# Side-chain swaps in a nanobody against a Geomonas DUF4160 protein

The target was a DUF4160 domain-containing protein from Geomonas, possibly one domain of a longer chain, and the binder was a 125-residue nanobody. All structures and effects on binding here were predicted by computer, and none was measured.

Target sequence: MPIISMFFGVIVYMFSHEEKGPSPPHVHAAYGDDYAIFSIQDGVLLEGKLPENKQILVQAWIEIHKEDLQADWCLAVSGQTPLPIKPLD

Starting nanobody: QVQLVESGGGSVQAGGSLRLSCAASGQTSSIAFMGWFRQAPGKEREGVAALETDSGNPYYADSVKGRFTVSLDNAKNTVYLQMNSLKPEDTALYYCAAYVPVSYTPYGYEPKAYWGQGTQVTVSA

Co-folded model of the target and the binder:
């Protein structure tokens, strides 16, 4: 479960799991005991929840770094380690 | 179940160093990554550093890069945070966290977080 960024108490990590079939490109976020999964393409919450202010921060970060996240997804799908991405500050 | 016990906190003057330890016990082979978080008075909790237990790859918040080092001793199931060049803004309660994948989702695993009780770090000007 490679970690690709951390900001404002959120850990963002990426992996794909082919065992369950293809899925849209996505990232995982953990905050305290909460987790959420967001689409890379449009930032939509796919699963789980974070506190609203943290969700907004993650969604903004995804939009800012969309191209880097798409490149990282290609690495992850090919079995390579995604690269760290600049945190939101 | 995973239990985490932090130690190594204390008071130090600016420019000093501290080393925090977090000893993990229980089902430690299930831990996917471990991290250090901190919360200063009046601030939100923030991630400081994290480490993937399998690869050993570290990650650092920008505010601590070059000053803090996270490492893992697998034989002792202990993660360390070496904190150098400490500044007053590093003053906080430092928490260790461990994340364990426990449930499948269509997108991978749902993590379960385990937390220590925290250890105080105070940096005087």
């Amino acid at each position: 479960m490679p970690i690709i960024s951390m900001f404002f108490g959120v850990i963002v990590y990426m992996f794909s799991h082919e065992e369950k079939g293809p899925s849209p490109p996505h990232v995982h976020a953990a905050y305290g005991d909460d987790y959420a999964i967001f689409s890379i393409q449009d930032g939509v919450l796919l699963e789980g929840k974070l506190p609203e202010n943290k969700q907004i921060l993650v969604q903004a970060w995804i939009e800012i770094h969309k191209e880097d996240l798409q490149a990282d997804w290609c690495l992850a799908v090919s079995g390579q380690t995604p690269l760290p991405i600049k945190p939101l500050d | 179940q995973v239990q985490l016990v932090e130690s190594g906190g204390g008071s130090v003057q600016a420019g000093g160093s501290l080393r925090l330890s977090c000893a993990a016990s229980g089902q430690t082979s299930s831990i996917a990554f471990m991290g250090w978080f901190r919360q200063a008075p009046g601030k939100e909790r923030e991630g400081v550093a994290a480490l993937e237990t399998d690869s050993g790859n570290p990650y650092y918040a920008d505010s601590v890069k070059g000053r803090f080092t996270v490492s893992l001793d697998n034989a002792k199931n202990t993660v360390y945070l070496q904190m150098n060049s400490l500044k007053p803004e590093d003053t906080a309660l430092y928490y260790c966290a461990a994340y364990v994948p426990v449930s499948y989702t269509p997108y991978g695993y749902e993590p379960k977080a385990y937390w220590g009780q925290g250890t105080q770090v105070t940096v005087s000007a």

Numbering runs sequentially along each chain, with no antibody scheme. The site combined the target's hydrophobic N-terminus (M1, P2, I3), a strand surface including I11, Y13, H26, A30, Y35 and I37, and the surrounding loops.

The nanobody's CDR1 and CDR2 met the N-terminal end, while CDR3 stretched across the strands toward target L46 and E47. From the framework, E44 formed a salt bridge with target K54, and W115 hydrogen-bonded to target D33. Each variant was built on, and compared with, the best design so far, called the incumbent.

## Variant 1: G108P/Y109S

G108P/Y109S in CDR3 gave a predicted loss of affinity, with no reliable binding pose. Binder Y109 had packed on target F15, which G108 only grazed. Proline restricts the backbone and serine removes an aromatic surface, so either could have unsettled the loop.

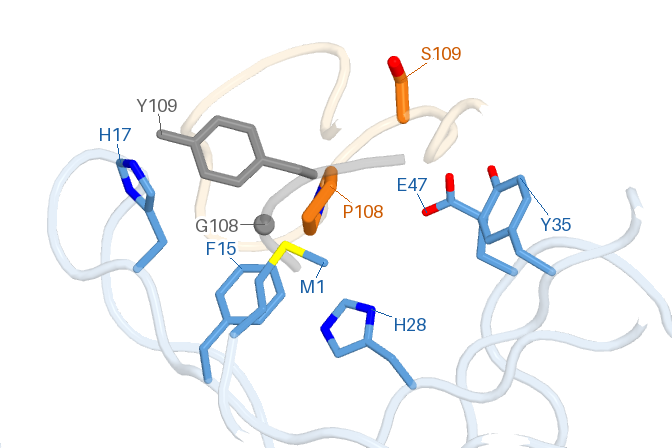
G108P/Y109S laid onto the earlier design's pose near target F15, H17 and H28, with old side chains gray, new ones orange and target residues blue. Here and below, any dashes link polar atoms that lie close in one sampled model; the text follows the consensus of the predictions, so the two can differ.

## Variant 2: L51Y/Y99R

Predicted affinity fell with L51Y/Y99R, and the nanobody could not be placed confidently. Binder L51 in CDR2 had scarcely reached target I3, but Y99 in CDR3 had rested on target I11 and A30. A charged arginine was plausibly a poor partner for that nonpolar patch, though the bulkier residue at 51 may also have mattered.

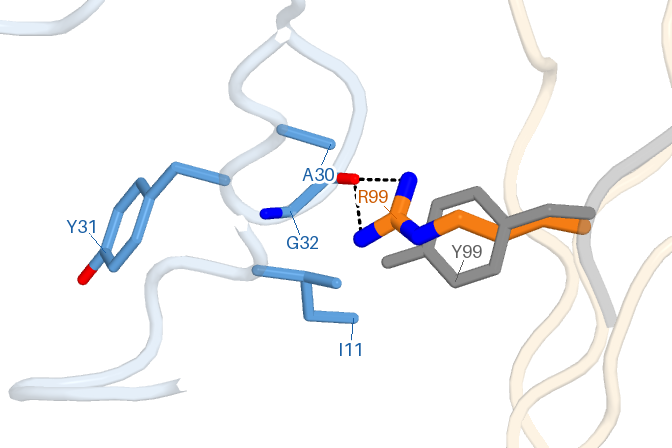
Y99R beside target I11, A30, Y31 and G32.

## Variant 3: Y59F/A113R

Y59F/A113R was expected to reduce affinity and left the pose uncertain. Binder Y59 in CDR2 had packed on target I3, M6 and P84, while A113 in CDR3 sat at the fringe of target G32 and D33. Phenylalanine kept the ring, so the missing hydroxyl or the much longer side chain at 113 could have been responsible.

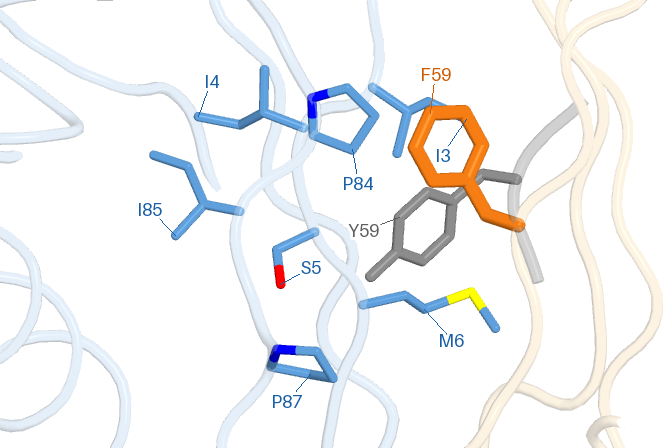
Y59F near target I3, M6 and P84.

## Variant 4: E52D/Y107D

E52D/Y107D brought a predicted loss, again without a dependable pose. Binder E52 had touched target P2 and hydrogen-bonded to the backbone of I3. Binder Y107 had packed on target S23, P24, H26, I37 and L46, and its backbone hydrogen-bonded to H26 and H28. A short, charged aspartate seemed ill suited to covering that partly hydrophobic surface.

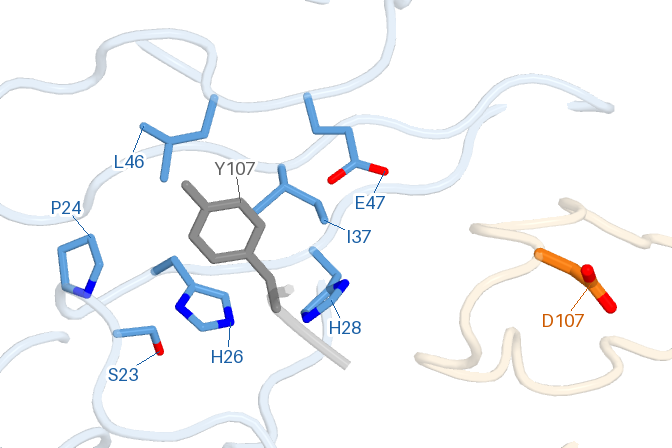
Y107D laid onto the earlier design's pose among target P24, H26, I37 and L46.

## Variant 5: Y59L/Y99Q

With Y59L/Y99Q, predicted affinity dropped and no convincing complex emerged. Both binder tyrosines had covered nonpolar target residues, Y59 around I3 and Y99 at I11 and A30. Leucine at least stayed hydrophobic, whereas glutamine offered a polar amide in place of a ring.

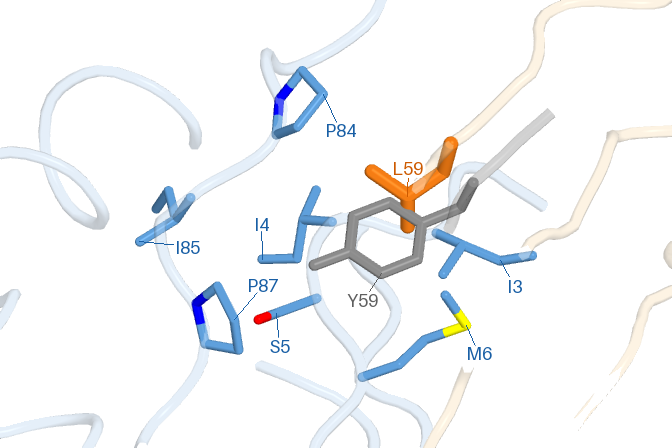
Y59L facing target I3, M6 and P84.

## Variant 6: Y59I/Y99N

Y59I/Y99N was also expected to reduce affinity, and its placement was unreliable. The same binder rings gave way to a branched aliphatic residue and a shorter amide. Arginine, glutamine and asparagine at 99 had now all accompanied losses, suggesting that target I11 and A30 preferred the ring, although each came with a second swap.

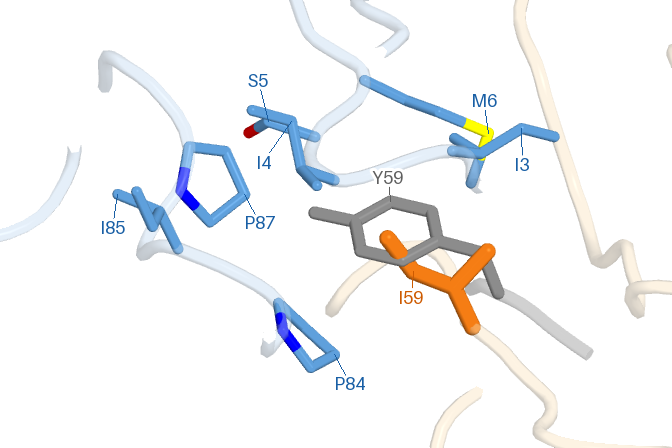
Y59I next to target I3, M6 and P84.

## Variant 7: Y107M/Y109L

Y107M/Y109L left predicted affinity about unchanged, so the starting design remained the incumbent. Binder M107 still packed on target P24, H26, I37 and L46 and kept the backbone hydrogen bond to H26, but lost the contact with S23 and the bond to H28. Binder L109 took over the packing on target F15. Here, nonaromatic hydrophobic side chains apparently sufficed.

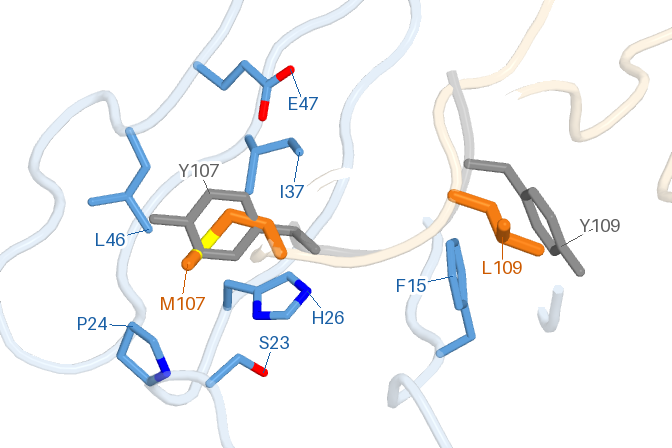
Y107M/Y109L against target F15, P24, H26, I37 and L46.

## Variant 8: Y59I/P111R

The result for Y59I/P111R was a predicted loss, with the binding mode unresolved. Binder P111 in CDR3 had lain against target Y35, and arginine replaced its compact ring with a long, charged chain. That may have disturbed the packing, but isoleucine could equally have fitted badly where Y59 had met target I3, M6 and P84.

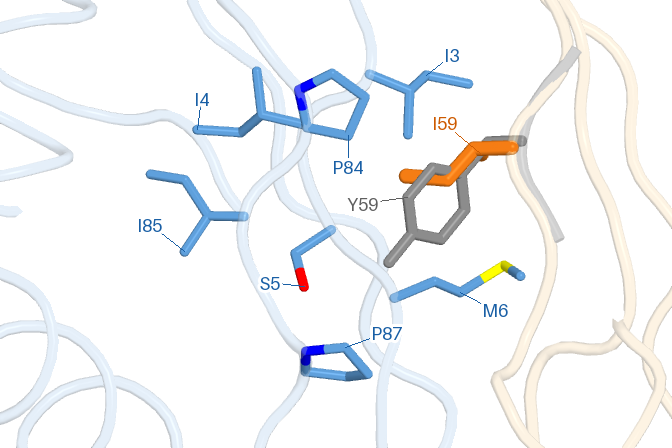
Y59I alongside target I3, S5, M6 and P84.

## Variant 9: Y104T/G108E

Predicted affinity declined for Y104T/G108E, which had no trustworthy pose. Binder Y104 had only brushed target K20, as G108 had F15 and K20, so lost contacts explained little. Both replacements of G108 had accompanied losses, hinting that CDR3 needed glycine's flexibility or small size there.

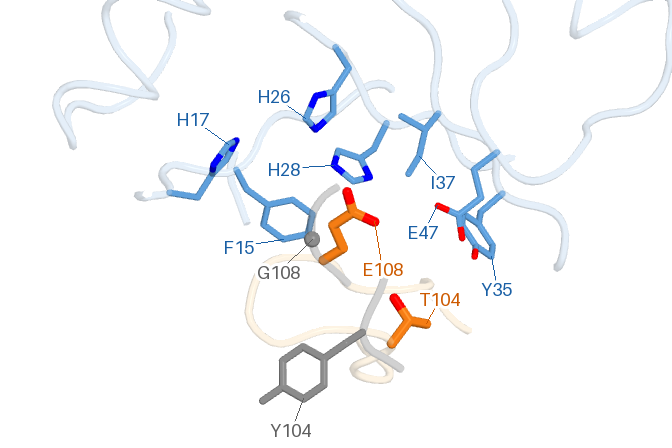
Y104T/G108E near target F15, H17, H26 and H28.

## Variant 10: Y104R/E110R

Y104R/E110R produced a predicted gain and became the incumbent. Binder R104 made no consistent target contact, R110 packed on target Y35 as the glutamate had, and Y107 lost its packing on target P24. These contacts did not account for the gain. Added positive charge may have suited a target rich in acidic residues, but no new salt bridge supported that idea.

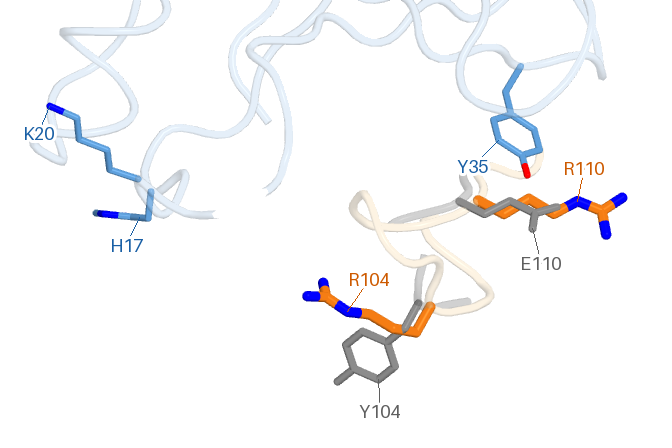
Y104R/E110R with target H17, K20 and Y35.

## Variant 11: E52D/P106R

E52D/P106R was expected to enhance affinity, and both swaps were carried forward. Binder D52 only skimmed target M1, P2 and I3, without the glutamate's hydrogen bond to the I3 backbone. Binder R106, like the proline, hardly touched target E47, so the contacts left the gain unexplained. Since E52D was tolerated here, Y107D became the likelier cause of the loss in variant 4.

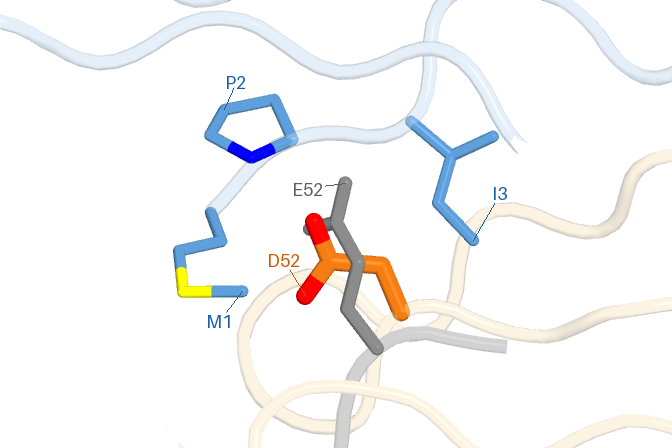
E52D beside target M1, P2 and I3.

## Variant 12: P101R/P111I

Predicted affinity rose with P101R/P111I, making it the new incumbent. Binder R101 and I111 preserved the prolines' packing on target M1 and Y35, respectively. Elsewhere, binder D52 gained packing on target M1 and a hydrogen bond to its backbone, and binder D62 no longer sat near the like-charged target D89. Hydrogen bonds from binder Y59 and Y99 to the backbones of target I3 and G32 disappeared.

Removing the prolines may have let CDR3 settle differently, though neither swap could be credited alone.

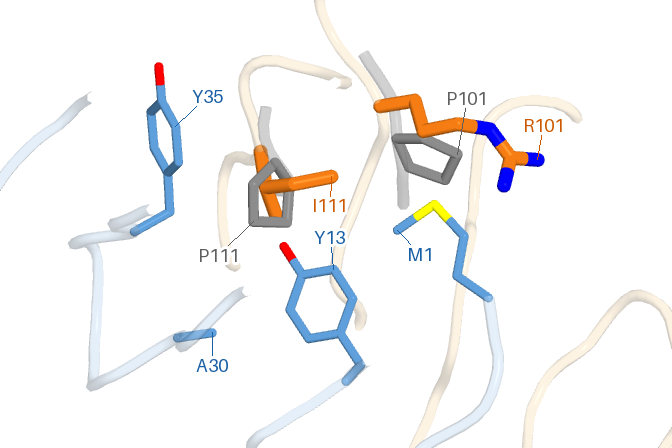
P101R/P111I near target M1, Y13, A30 and Y35.

## Variant 13: Y59L/R110E

Y59L/R110E gave a predicted gain and took over as incumbent, returning position 110 to glutamate. Binder L59 kept the tyrosine's packing on target I3, I4, S5 and P84 but not M6, and E110 still lay on target Y35. Binder D52 gained contact with target P2 and shifted its hydrogen bond from the M1 backbone to that of I3. Binder D54 picked up the M1 backbone, while Y99 lost target I11.

The smaller leucine may have let CDR2 fit the N-terminus better. Its presence here also cast suspicion on Y99Q in variant 5, although the backgrounds differed.

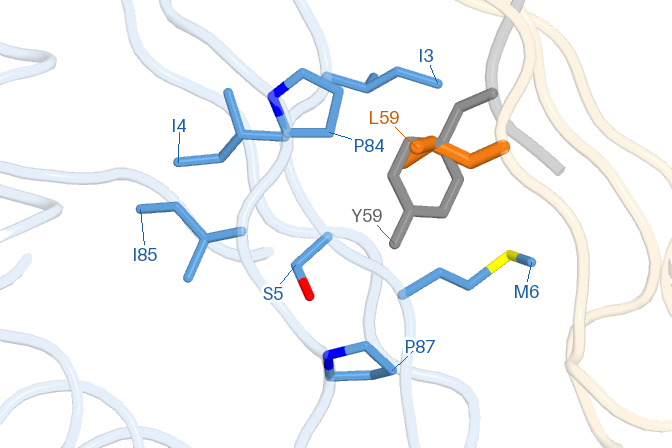
Y59L against target I3, I4, S5 and P84.

## Variant 14: F33W/Y109L

F33W/Y109L caused a large predicted loss. Binder F33 in CDR1 had packed on target I3, I11 and Y13. Tryptophan kept I3 and I11 but lost Y13, which binder I111 now touched. Binder A32 left target M1, and D52 lost both P2 and its hydrogen bond to I3.

Binder L109 still met target F15 and had been tolerated in variant 7. The likelier problem was therefore the larger ring at 33 pushing the N-terminus away.

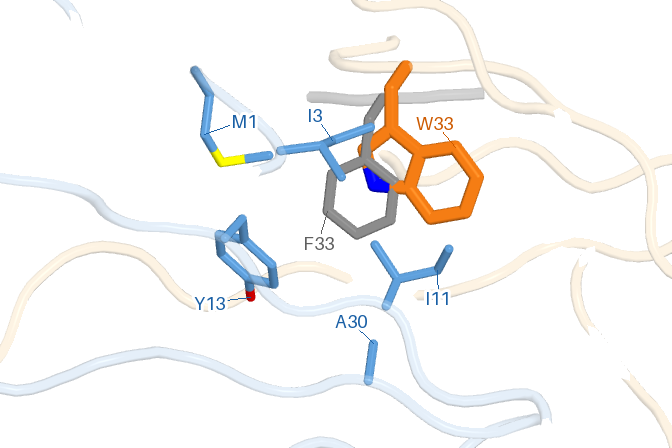
F33W among target M1, I3, I11 and Y13.

## Variant 15: L51F/N57Q

L51F/N57Q in CDR2 made no appreciable difference to predicted affinity and was not kept. Binder F51 was as marginal to target I3 as the leucine, and Q57 lost the asparagine's faint contacts with target I3 and T81. Binder I111 traded target M1 for Y13. Both swapped positions appeared peripheral to the interface.

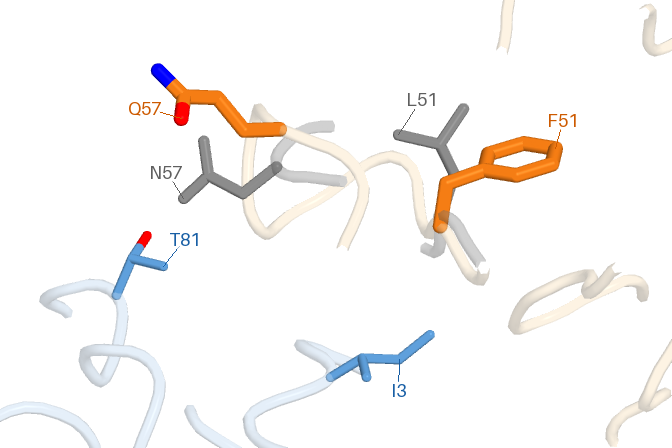
L51F/N57Q near target I3 and T81.

## Variant 16: D52V/Y109W

Predicted affinity fell sharply with D52V/Y109W. Binder V52 still packed on target M1, P2 and I3, but its side chain could not hydrogen-bond to the I3 backbone. The bond from binder D54 to target M1 also vanished, as did packing of R101 on M1 and L59 on I4. New contacts from binder F33 to target M1 and L59 to M6 did not compensate.

Losing the polar hold on the N-terminus was a plausible cause. Binder W109 stayed on target F15, but its bulk may have contributed.

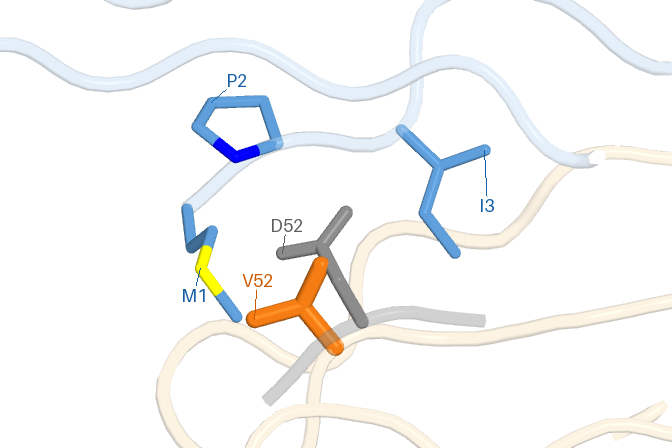
D52V beside target M1, P2 and I3.

## Variant 17: F33V/Y107M

F33V/Y107M was expected to reduce affinity greatly. Binder V33 reached only target I3, giving up I11 and Y13. Binder M107 retained only target I37, losing S23, P24, L46 and the backbone hydrogen bond to H26. Binder D52 lost target P2 and moved its hydrogen bond from I3 to M1, while L59 traded target I4 for M6 and Y99 regained I11.

Methionine at 107 had held far more of the surface in variant 7. Valine may thus have been too small to seat the nanobody, or methionine less suitable in this background.

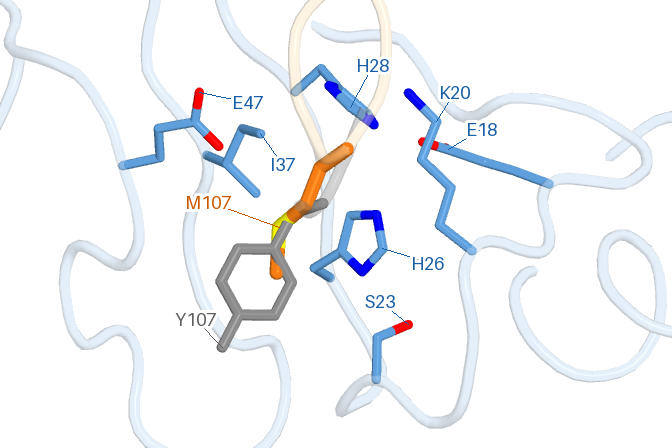
Y107M near target S23, H26, H28 and I37.

## The final design

The best design was variant 13, carrying E52D/Y59L/P101R/Y104R/P106R/P111I, with a large predicted gain over the start and a confidently modelled interface. In its final model, binder R104 hydrogen-bonded to target H17 and T105 to target E47, while D62 again lay near target D89.

Final nanobody: QVQLVESGGGSVQAGGSLRLSCAASGQTSSIAFMGWFRQAPGKEREGVAALDTDSGNPLYADSVKGRFTVSLDNAKNTVYLQMNSLKPEDTALYYCAAYVRVSRTRYGYEIKAYWGQGTQVTVSA

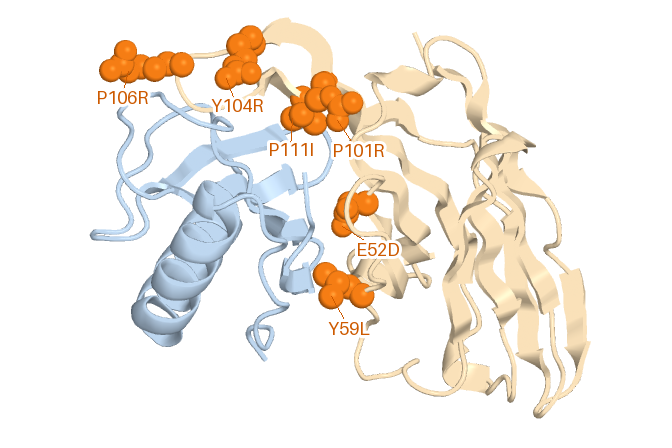
The whole final complex, with the target pale blue, the binder pale orange and side chains that differ from the start as orange spheres.

## What this target wants from a binder

The predictions favored a close fit around the target's N-terminus. That meant phenylalanine at binder 33 against target I3, I11 and Y13, aspartates at 52 and 54 hydrogen-bonding to the target backbone, and leucine at 59 across target I3, I4, S5 and P84.

Along CDR3, they favored tyrosine at 99 over target A30, glycine at 108, and substantial hydrophobic side chains at 107 (target I37 and L46), 109 (F15) and 111 (M1 and Y35). Arginine was accommodated at 101, 104 and 106, while 110 accepted either charge. The framework contacts, F37 with target I11, E44 with K54 and W115 with D33, persisted but were never varied.

The swaps to avoid, on these predictions, were tryptophan or valine at 33, valine at 52, arginine or amides at 99, aspartate at 107, proline or glutamate at 108, serine or tryptophan at 109, and arginine at 111. Because all swaps came in pairs, each single-position preference remained an inference.